Nanobody mutations against NifX

The target is the nitrogen fixation protein NifX from Paenibacillus.

Target sequence: MKIAFTSDDGLTVNAHFGQSLQFAIYKMTRSGAVELLEIRRIPTDSGQDEHGKIAARIAAVEDCALVFLMQIGASAAARVTRKKIMPVKVPGGSSIEGQLRRLQEMLRGTPPLWLAKIFNEEEALEEGEKQNGRAGR

Starting nanobody sequence: EVQLVESGGGLVQPGGSLTLSCAASGFTFSDYYMAWYRQAPGKKRELVAAINPRGKAFYMDSVKGRFTISRDNAKNSVYLQMNSLRAEDTAVYYCARIPTGPGGLISWGQGTLVTVSS

The predicted pose of the binder on its target:
């Protein structure tokens, strides 16, 4: 699964979703293997209103299953959830490594139903893509 | 052309130390997060450590306290100091440039083999 961290320093969850300068994008496998995929920087857009700023950030995380954040507004949270992205609120300054370790601990045990569902749905989509000749391109 | 060239791998006894180096070219090195990954036989490649453009480091729990990632922006180089090596650290180690923007791909080096064996 892909995991977004709302992180202006790439180390901690330290930003409001609507005000972030970037997202750190990780991939975690069912086995708990972790990969830092990219740092998605949000372009400065002085011509954007609040809806446009939120839309840019939603677009930046639209392929992620989870987004870790310090704060999110109710409207943005509804839009994120409608896209099947789970916002996870954590205290400001919470370490990204600490959040990754918590998820790995859940996977080593019996994972919560919501976490198991994410991986089951992703694996089903990946198998469907392989059968249709789209996988691994 | 982005190039990442790892060096410093080899055979070492448990408890030993190695320093890996990665020479980078073909991009503005000081703008990018850099990382070390490893792939053990029969396993998926995994993150070991990452470092932001300003030199702040991130470590996976398995190596925290034993490994140190560092960078020298003037030399376009990233390093991994590995101490207190264990048999489970045996892997091919890869230098990586972390992309910016959606749909970017990680740039990989060719890898350097580290073998920890008594």
């Amino acid at each position: 699964m892909k995991i977004a961290f709302t992180s202006d320093d790439g180390l901690t969850v330290n930003a409001h979703f609507g005000q972030s300068l970037q997202f750190a994008i990780y991939k975690m496998t069912r086995s708990g293997a972790v990969e830092l995929l990219e740092i998605r920087r949000i372009p400065t857009d002085s011509g954007q209103d609040e809806h446009g700023k939120i839309a840019a950030r939603i677009a930046a995380v639209e392929d992620c299953a989870l987004v870790f954040l310090m704060q999110i507004g109710a409207s943005a949270a509804a839009r994120v959830t409608r896209k099947k992205i789970m916002p996870v609120k954590v205290p400001g300054g919470s370490s990204i490594e600490g959040q990754l370790r918590r998820l790995q601990e859940m996977l080593r045990g019996t994972p919560p139903l919501w976490l198991a569902k994410i991986f089951n749905e992703e694996e089903a989509l990946e198998e469907g893509e392989k059968q249709n000749g789209r996988a691994g391109r | 052309e982005v190039q990442l060239v790892e060096s410093g791998g080899g055979l070492v006894q448990p408890g030993g130390s190695l320093t890996l180096s990665c020479a980078a070219s073909g991009f503005t090195f000081s703008d990018y997060y850099m990382a070390w990954y490893r792939q053990a036989p029969g396993k998926k490649r995994e993150l070991v450590a990452a470092i932001n453009p300003r030199g702040k480091a991130f470590y996976m729990d398995s190596v925290k306290g034993r490994f140190t990632i560092s960078r020298d922006n003037a030399k376009n180089s990233v390093y991994l100091q590995m101490n207190s090596l264990r048999a489970e650290d045996t892997a091919v180690y890869y230098c990586a440039r972390i992309p910016t923007g959606p749909g970017g791909l990680i740039s990989w080096g060719q890898g350097t083999l580290v073998t920890v064996s008594s």

The structures and binding effects described here are a computer model's best guesses, and none has been measured.

Round 1. How does Y33->A, in the binder's CDR1, change binding to the target?

Result: It erodes predicted binding. Y33 hydrogen-bonds to target Q22 and the backbone of target D9 and G10, and rests against target G10 and I39. With alanine, the binder cannot be placed reliably, probably because a methyl group replaces neither the ring nor its hydroxyl. The starting sequence remains the working design.

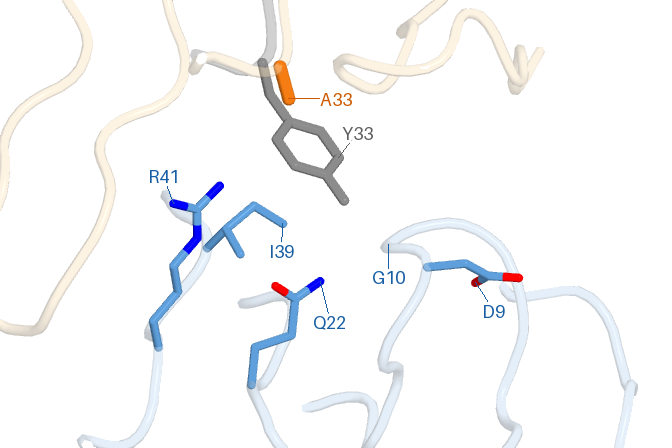
Y33->A, with the old side chain in gray, the new one in orange, and target D9, G10, Q22, I39 and R41 in blue. In every panel, a dashed line is a polar contact in that particular model; the text counts only contacts that most of the models share.

Round 2. What would you expect if N52->H were applied to the binder's CDR2?

Result: Expect weaker binding, most likely. N52 hydrogen-bonds to the backbone of target D9, in a loop, whereas the histidine variant has no dependable bound structure. The bulkier ring may not fit where the short amide does. N52 stays.

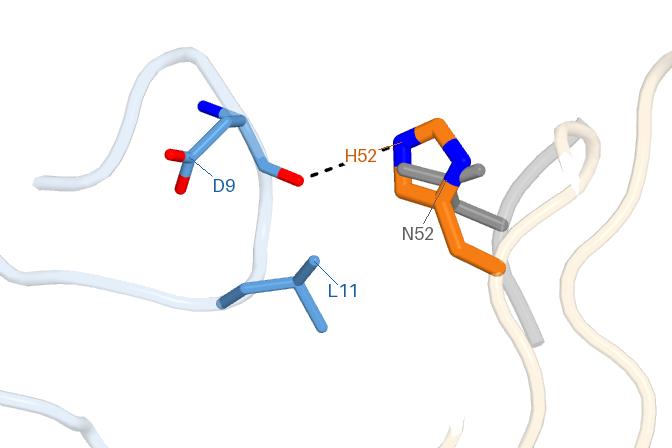
N52->H beside target D9 and L11.

Round 3. What does K56->F, in the binder's CDR2, do to binding?

Result: Nothing notable; predicted binding holds steady. Lysine and phenylalanine both lie against target L11, so offering that leucine a more hydrophobic partner appears to gain little. The mutation is not kept.

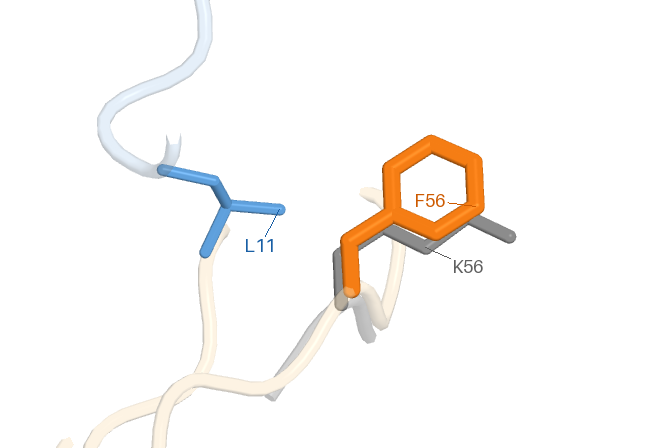
K56->F beside target L11.

Round 4. How does P99->V, in the binder's CDR3, change binding?

Result: It lowers predicted binding. P99 sits against L37 and E38 on a target strand, and its backbone hydrogen-bonds to that of target I39. Valine leaves the binder's placement uncertain, which suggests that the rigid proline shapes the loop for this pairing. P99 stays.

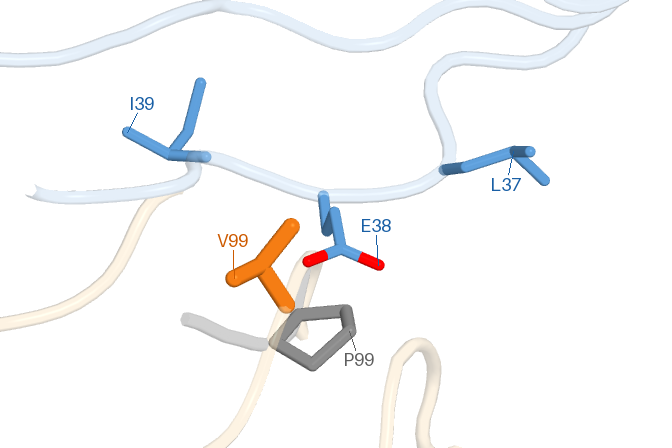
P99->V, laid onto the earlier design's pose, with target L37, E38 and I39.

Round 5. What would you expect from K56->G in the binder's CDR2?

Result: Expect much stronger binding. Where lysine leans on target L11, glycine only grazes it. Binder F58 also loses contact with target L11, and binder I106 with target E35. These losses do not explain the gain. Glycine may allow a backbone turn, or relieve crowding, in a way that neither lysine nor phenylalanine can. K56->G enters the working design.

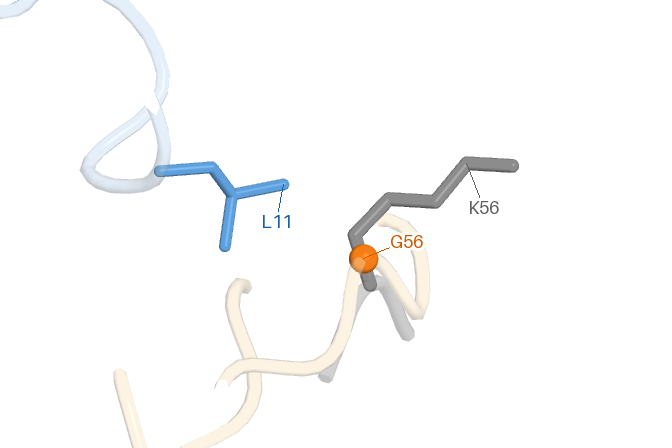
K56->G beside target L11.

Round 6. What does F58->Y, in the binder's CDR2, do to binding?

Result: It weakens modelled binding. F58 nestles against target Y26 and the helix residues I96 and E97. Tyrosine hydrogen-bonds to target Y26 and touches both it and L11, but leaves the helix. The added hydroxyl seems to redirect the ring at a cost that its hydrogen bond does not repay. F58 stays.

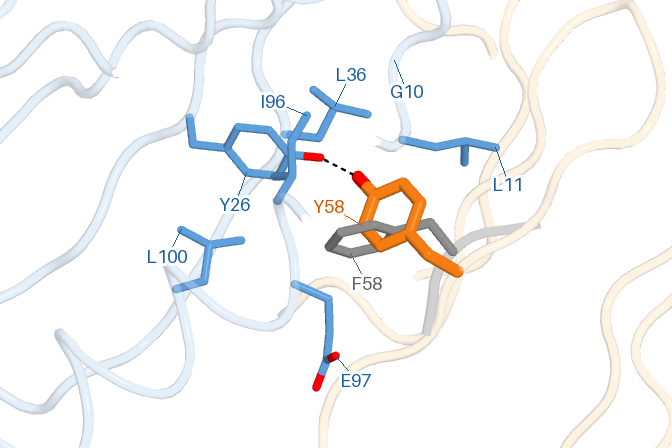
F58->Y among target residues including L11, Y26, I96 and E97.

Round 7. Briefly, how does F58->R at the same binder position change binding?

Result: It sharply erodes predicted binding. In place of phenylalanine's fit against target Y26, I96 and E97, there is no trustworthy bound arrangement. Arginine could in principle pair with target E97, but its charge probably suits this largely nonpolar patch poorly. The working design is unchanged.

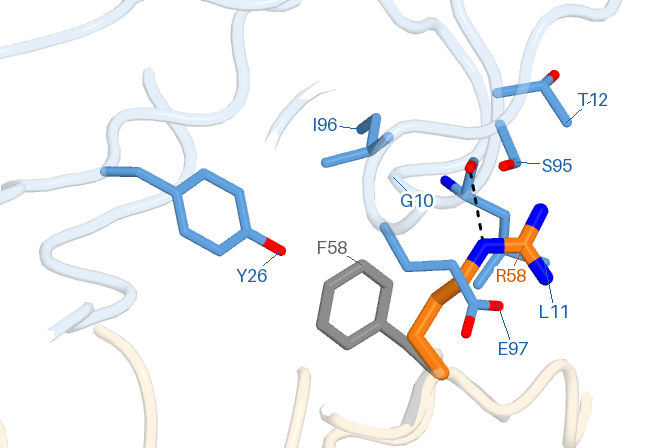
F58->R with nearby target L11, Y26, I96 and E97.

Round 8. What would you expect if the binder carried Y33->H in CDR1?

Result: Expect weaker binding. Histidine still touches target I39, but gives up tyrosine's packing against target D9 and G10 and the hydrogen bonds to their backbone and to target Q22. Together with the alanine result, this suggests that the site needs tyrosine's full reach. Y33 stays.

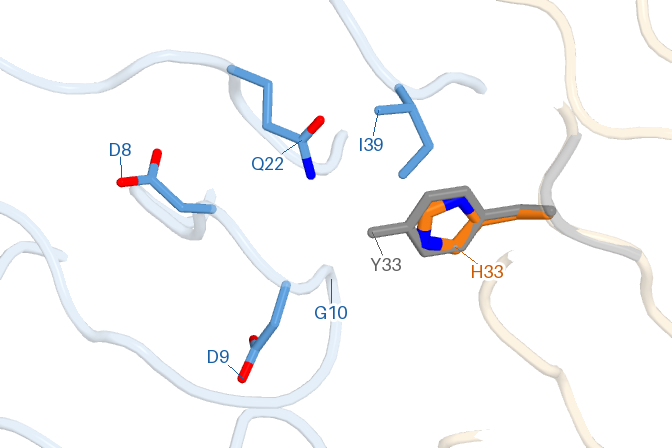
Y33->H with target D8, D9, G10, Q22 and I39.

Round 9. What does I106->Y, in the binder's CDR3, do to binding?

Result: It weakens predicted binding. I106 touches target L37, while tyrosine touches both L36 and L37 and hydrogen-bonds to their backbone. Elsewhere, however, packing is lost between binder Y33 and target D9, binder L47 and target L36, and binder T100 and target R41. The larger ring may gain its local contacts by shifting the rest of the binder. I106 stays.

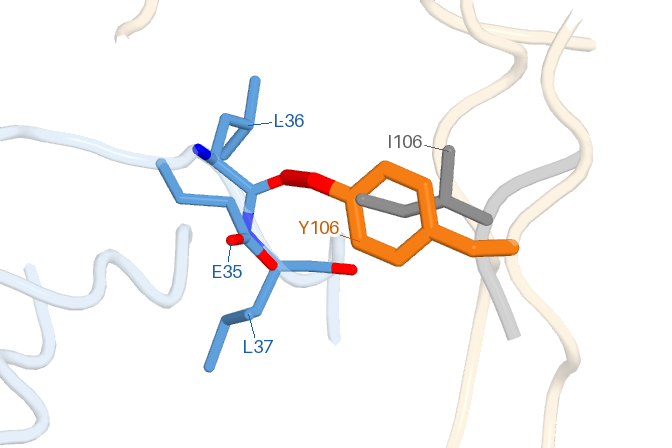
I106->Y beside target E35, L36 and L37.

Round 10. How does G101->N, in the binder's CDR3, change binding?

Result: It leaves predicted binding about as is. Glycine just brushes target E38 and I39, and asparagine brushes only E38. The new amide apparently finds no useful partner, and the mutation is not kept.

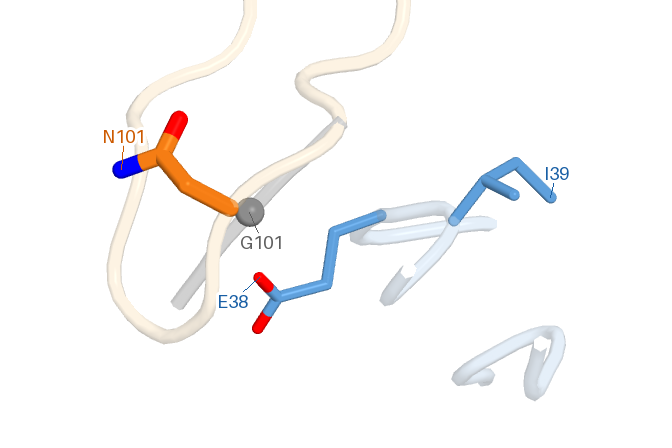
G101->N beside target E38 and I39.

Round 11. What would you expect from P102->Y in the binder's CDR3?

Result: Expect stronger binding, probably. Tyrosine keeps proline's contact with target R40 and also reaches A60 on a target helix, while the backbone of binder G103 gains a hydrogen bond to target E38. A broad ring and a less constrained loop plausibly account for the gain, even though binder K64 now sits near the similarly charged target R101. P102->Y joins K56->G in the working design.

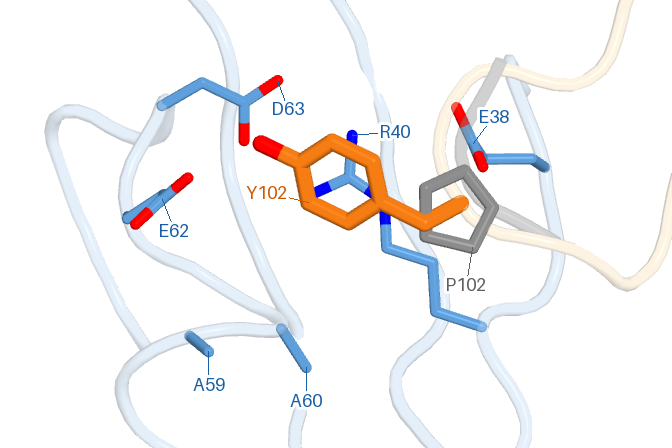
P102->Y among target residues including E38, R40 and A60.

Round 12. What does I98->T, in the binder's CDR3, do to binding?

Result: It greatly weakens predicted binding. Both side chains contact target L36 and E38, although with threonine binder F58 loses its contact with target I96. So small a change hardly explains the size of the drop. The smaller, polar threonine may cover the target's leucine less well. I98 stays.

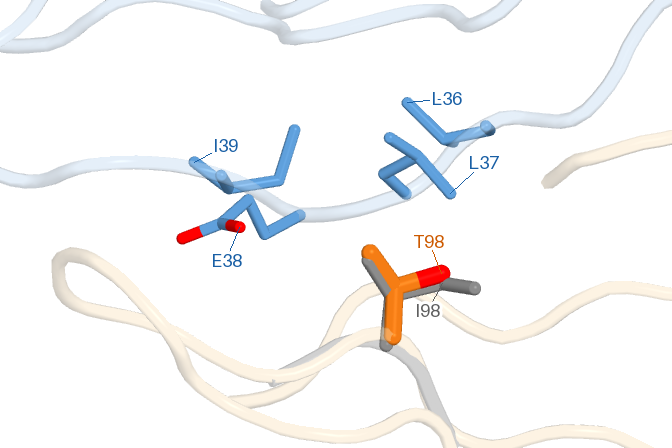
I98->T with target L36, L37, E38 and I39.

Round 13. In short, how does D31->I, in the binder's CDR1, change binding?

Result: It leaves computed binding roughly where it is. Either residue hydrogen-bonds to target R41 through its own backbone, which may be why swapping a charged side chain for a hydrophobic one matters so little. D31 stays.

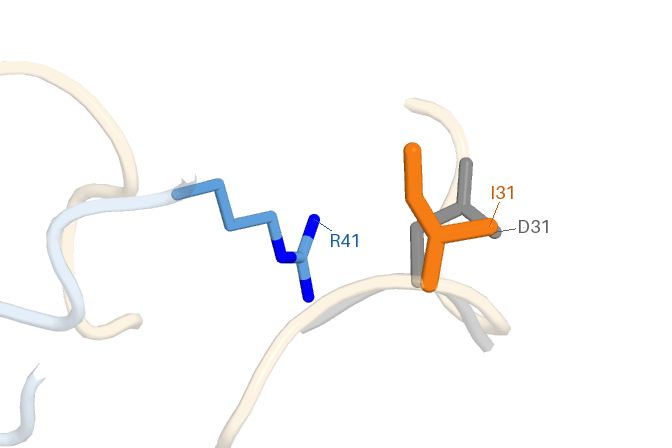
D31->I beside target R41.

Round 14. What would you expect from I106->Y now that the binder's CDR3 carries Y102?

Result: Expect much weaker binding. Here I106 touches target E35 and L37. Tyrosine keeps the L37 contact and hydrogen-bonds to the backbone of target L36 and L37, but leaves E35. Once again, binder Y33 loses its packing with target D9, and binder T100 with target R41, supporting the idea that bulk here disturbs distant contacts. The mutation is not kept.

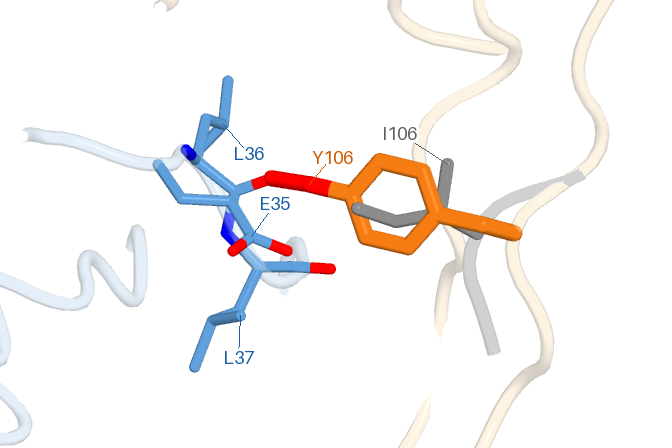
I106->Y with target E35, L36 and L37.

Round 15. What does P99->V do to binding with Y102 in the same binder loop?

Result: It weakens predicted binding severely. Proline lies against target L37 and E38 and pairs with the backbone of target I39, while the valine variant again cannot be positioned with confidence. The loop still seems to depend on proline's shape, and P99 stays.

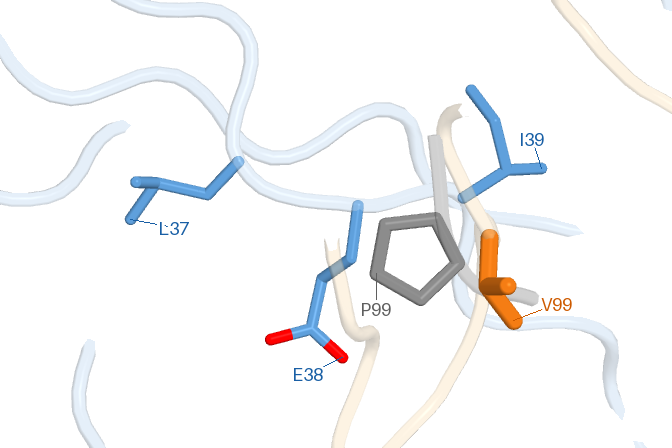
P99->V, superimposed on the earlier design's pose, beside target L37, E38 and I39.

Round 16. How does T100->Y, in the binder's CDR3, change binding?

Result: It erodes modelled binding. T100 rests against target R41. Tyrosine keeps that contact, hydrogen-bonds to the arginine and touches target I39. Binder Y102 also reaches target D63, and binder K64 moves away from target R101. Against these apparent gains, binder D31 loses its backbone hydrogen bond to target R41. That loss may matter, but the contacts give no clear explanation. T100 stays.

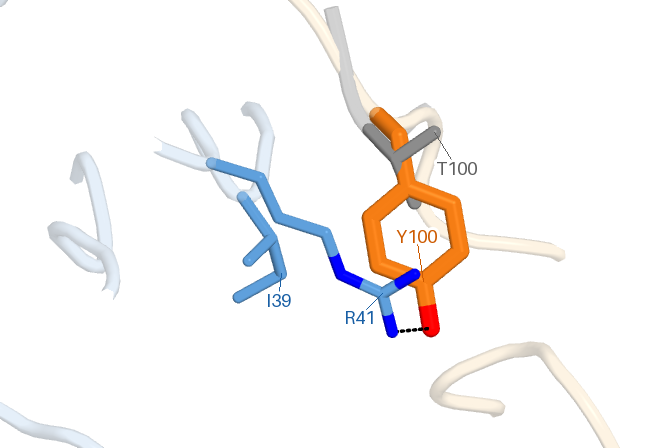
T100->Y beside target I39 and R41.

Round 17. What would you expect if F58->L were applied to the binder's CDR2?

Result: Expect stronger binding. In the working design, F58 contacts target Y26, I96, E97 and L100, and leucine keeps only I96 and E97. Contacts alone do not account for the gain. Given the tyrosine and arginine results, a compact nonpolar side chain may simply settle more comfortably against this helix. F58->L is kept.

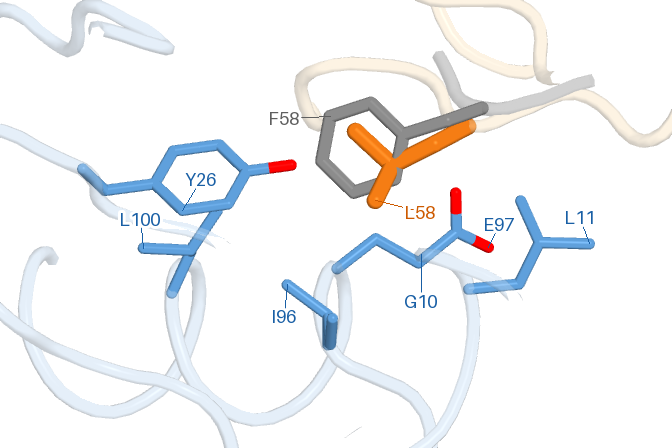
F58->L among target residues including Y26, I96, E97 and L100.

The best design in the series combines K56->G, F58->L and P102->Y. It is predicted to bind far better than the start, and its interface is modelled with confidence.

Final sequence: EVQLVESGGGLVQPGGSLTLSCAASGFTFSDYYMAWYRQAPGKKRELVAAINPRGGALYMDSVKGRFTISRDNAKNSVYLQMNSLRAEDTAVYYCARIPTGYGGLISWGQGTLVTVSS

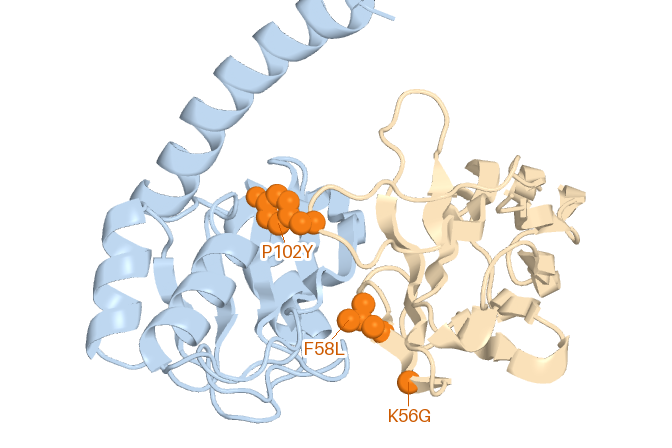
The whole final complex, with the target in pale blue, the binder in pale orange, and the side chains that differ from the start as orange spheres.

Against NifX, the predictions favor a binder that follows the target strand from V34 to R41 with backbone hydrogen bonds and close packing. In the binder's CDR3, that means hydrophobic I98 and I106, rigid P99, compact T100, and an aromatic Y102 that reaches target R40 and A60. Binder framework residues Y37, L47 and M60 also line this strand, while binder D61 and K64 form salt bridges with target R101 and E97, respectively, though none of these is varied here.

At the target loop around D9 and G10, the predictions favor the long hydrogen-bonding ring of binder Y33 and the short amide of binder N52. They also prefer glycine at binder position 56 and a modest nonpolar side chain, leucine, at 58. Binder positions 31 and 101 tolerate the replacements tried. The changes to avoid in the binder are shortening Y33, replacing P99, placing polar groups at 58 or 98, and adding rings at 52, 100 or 106, even where a ring brings new contacts.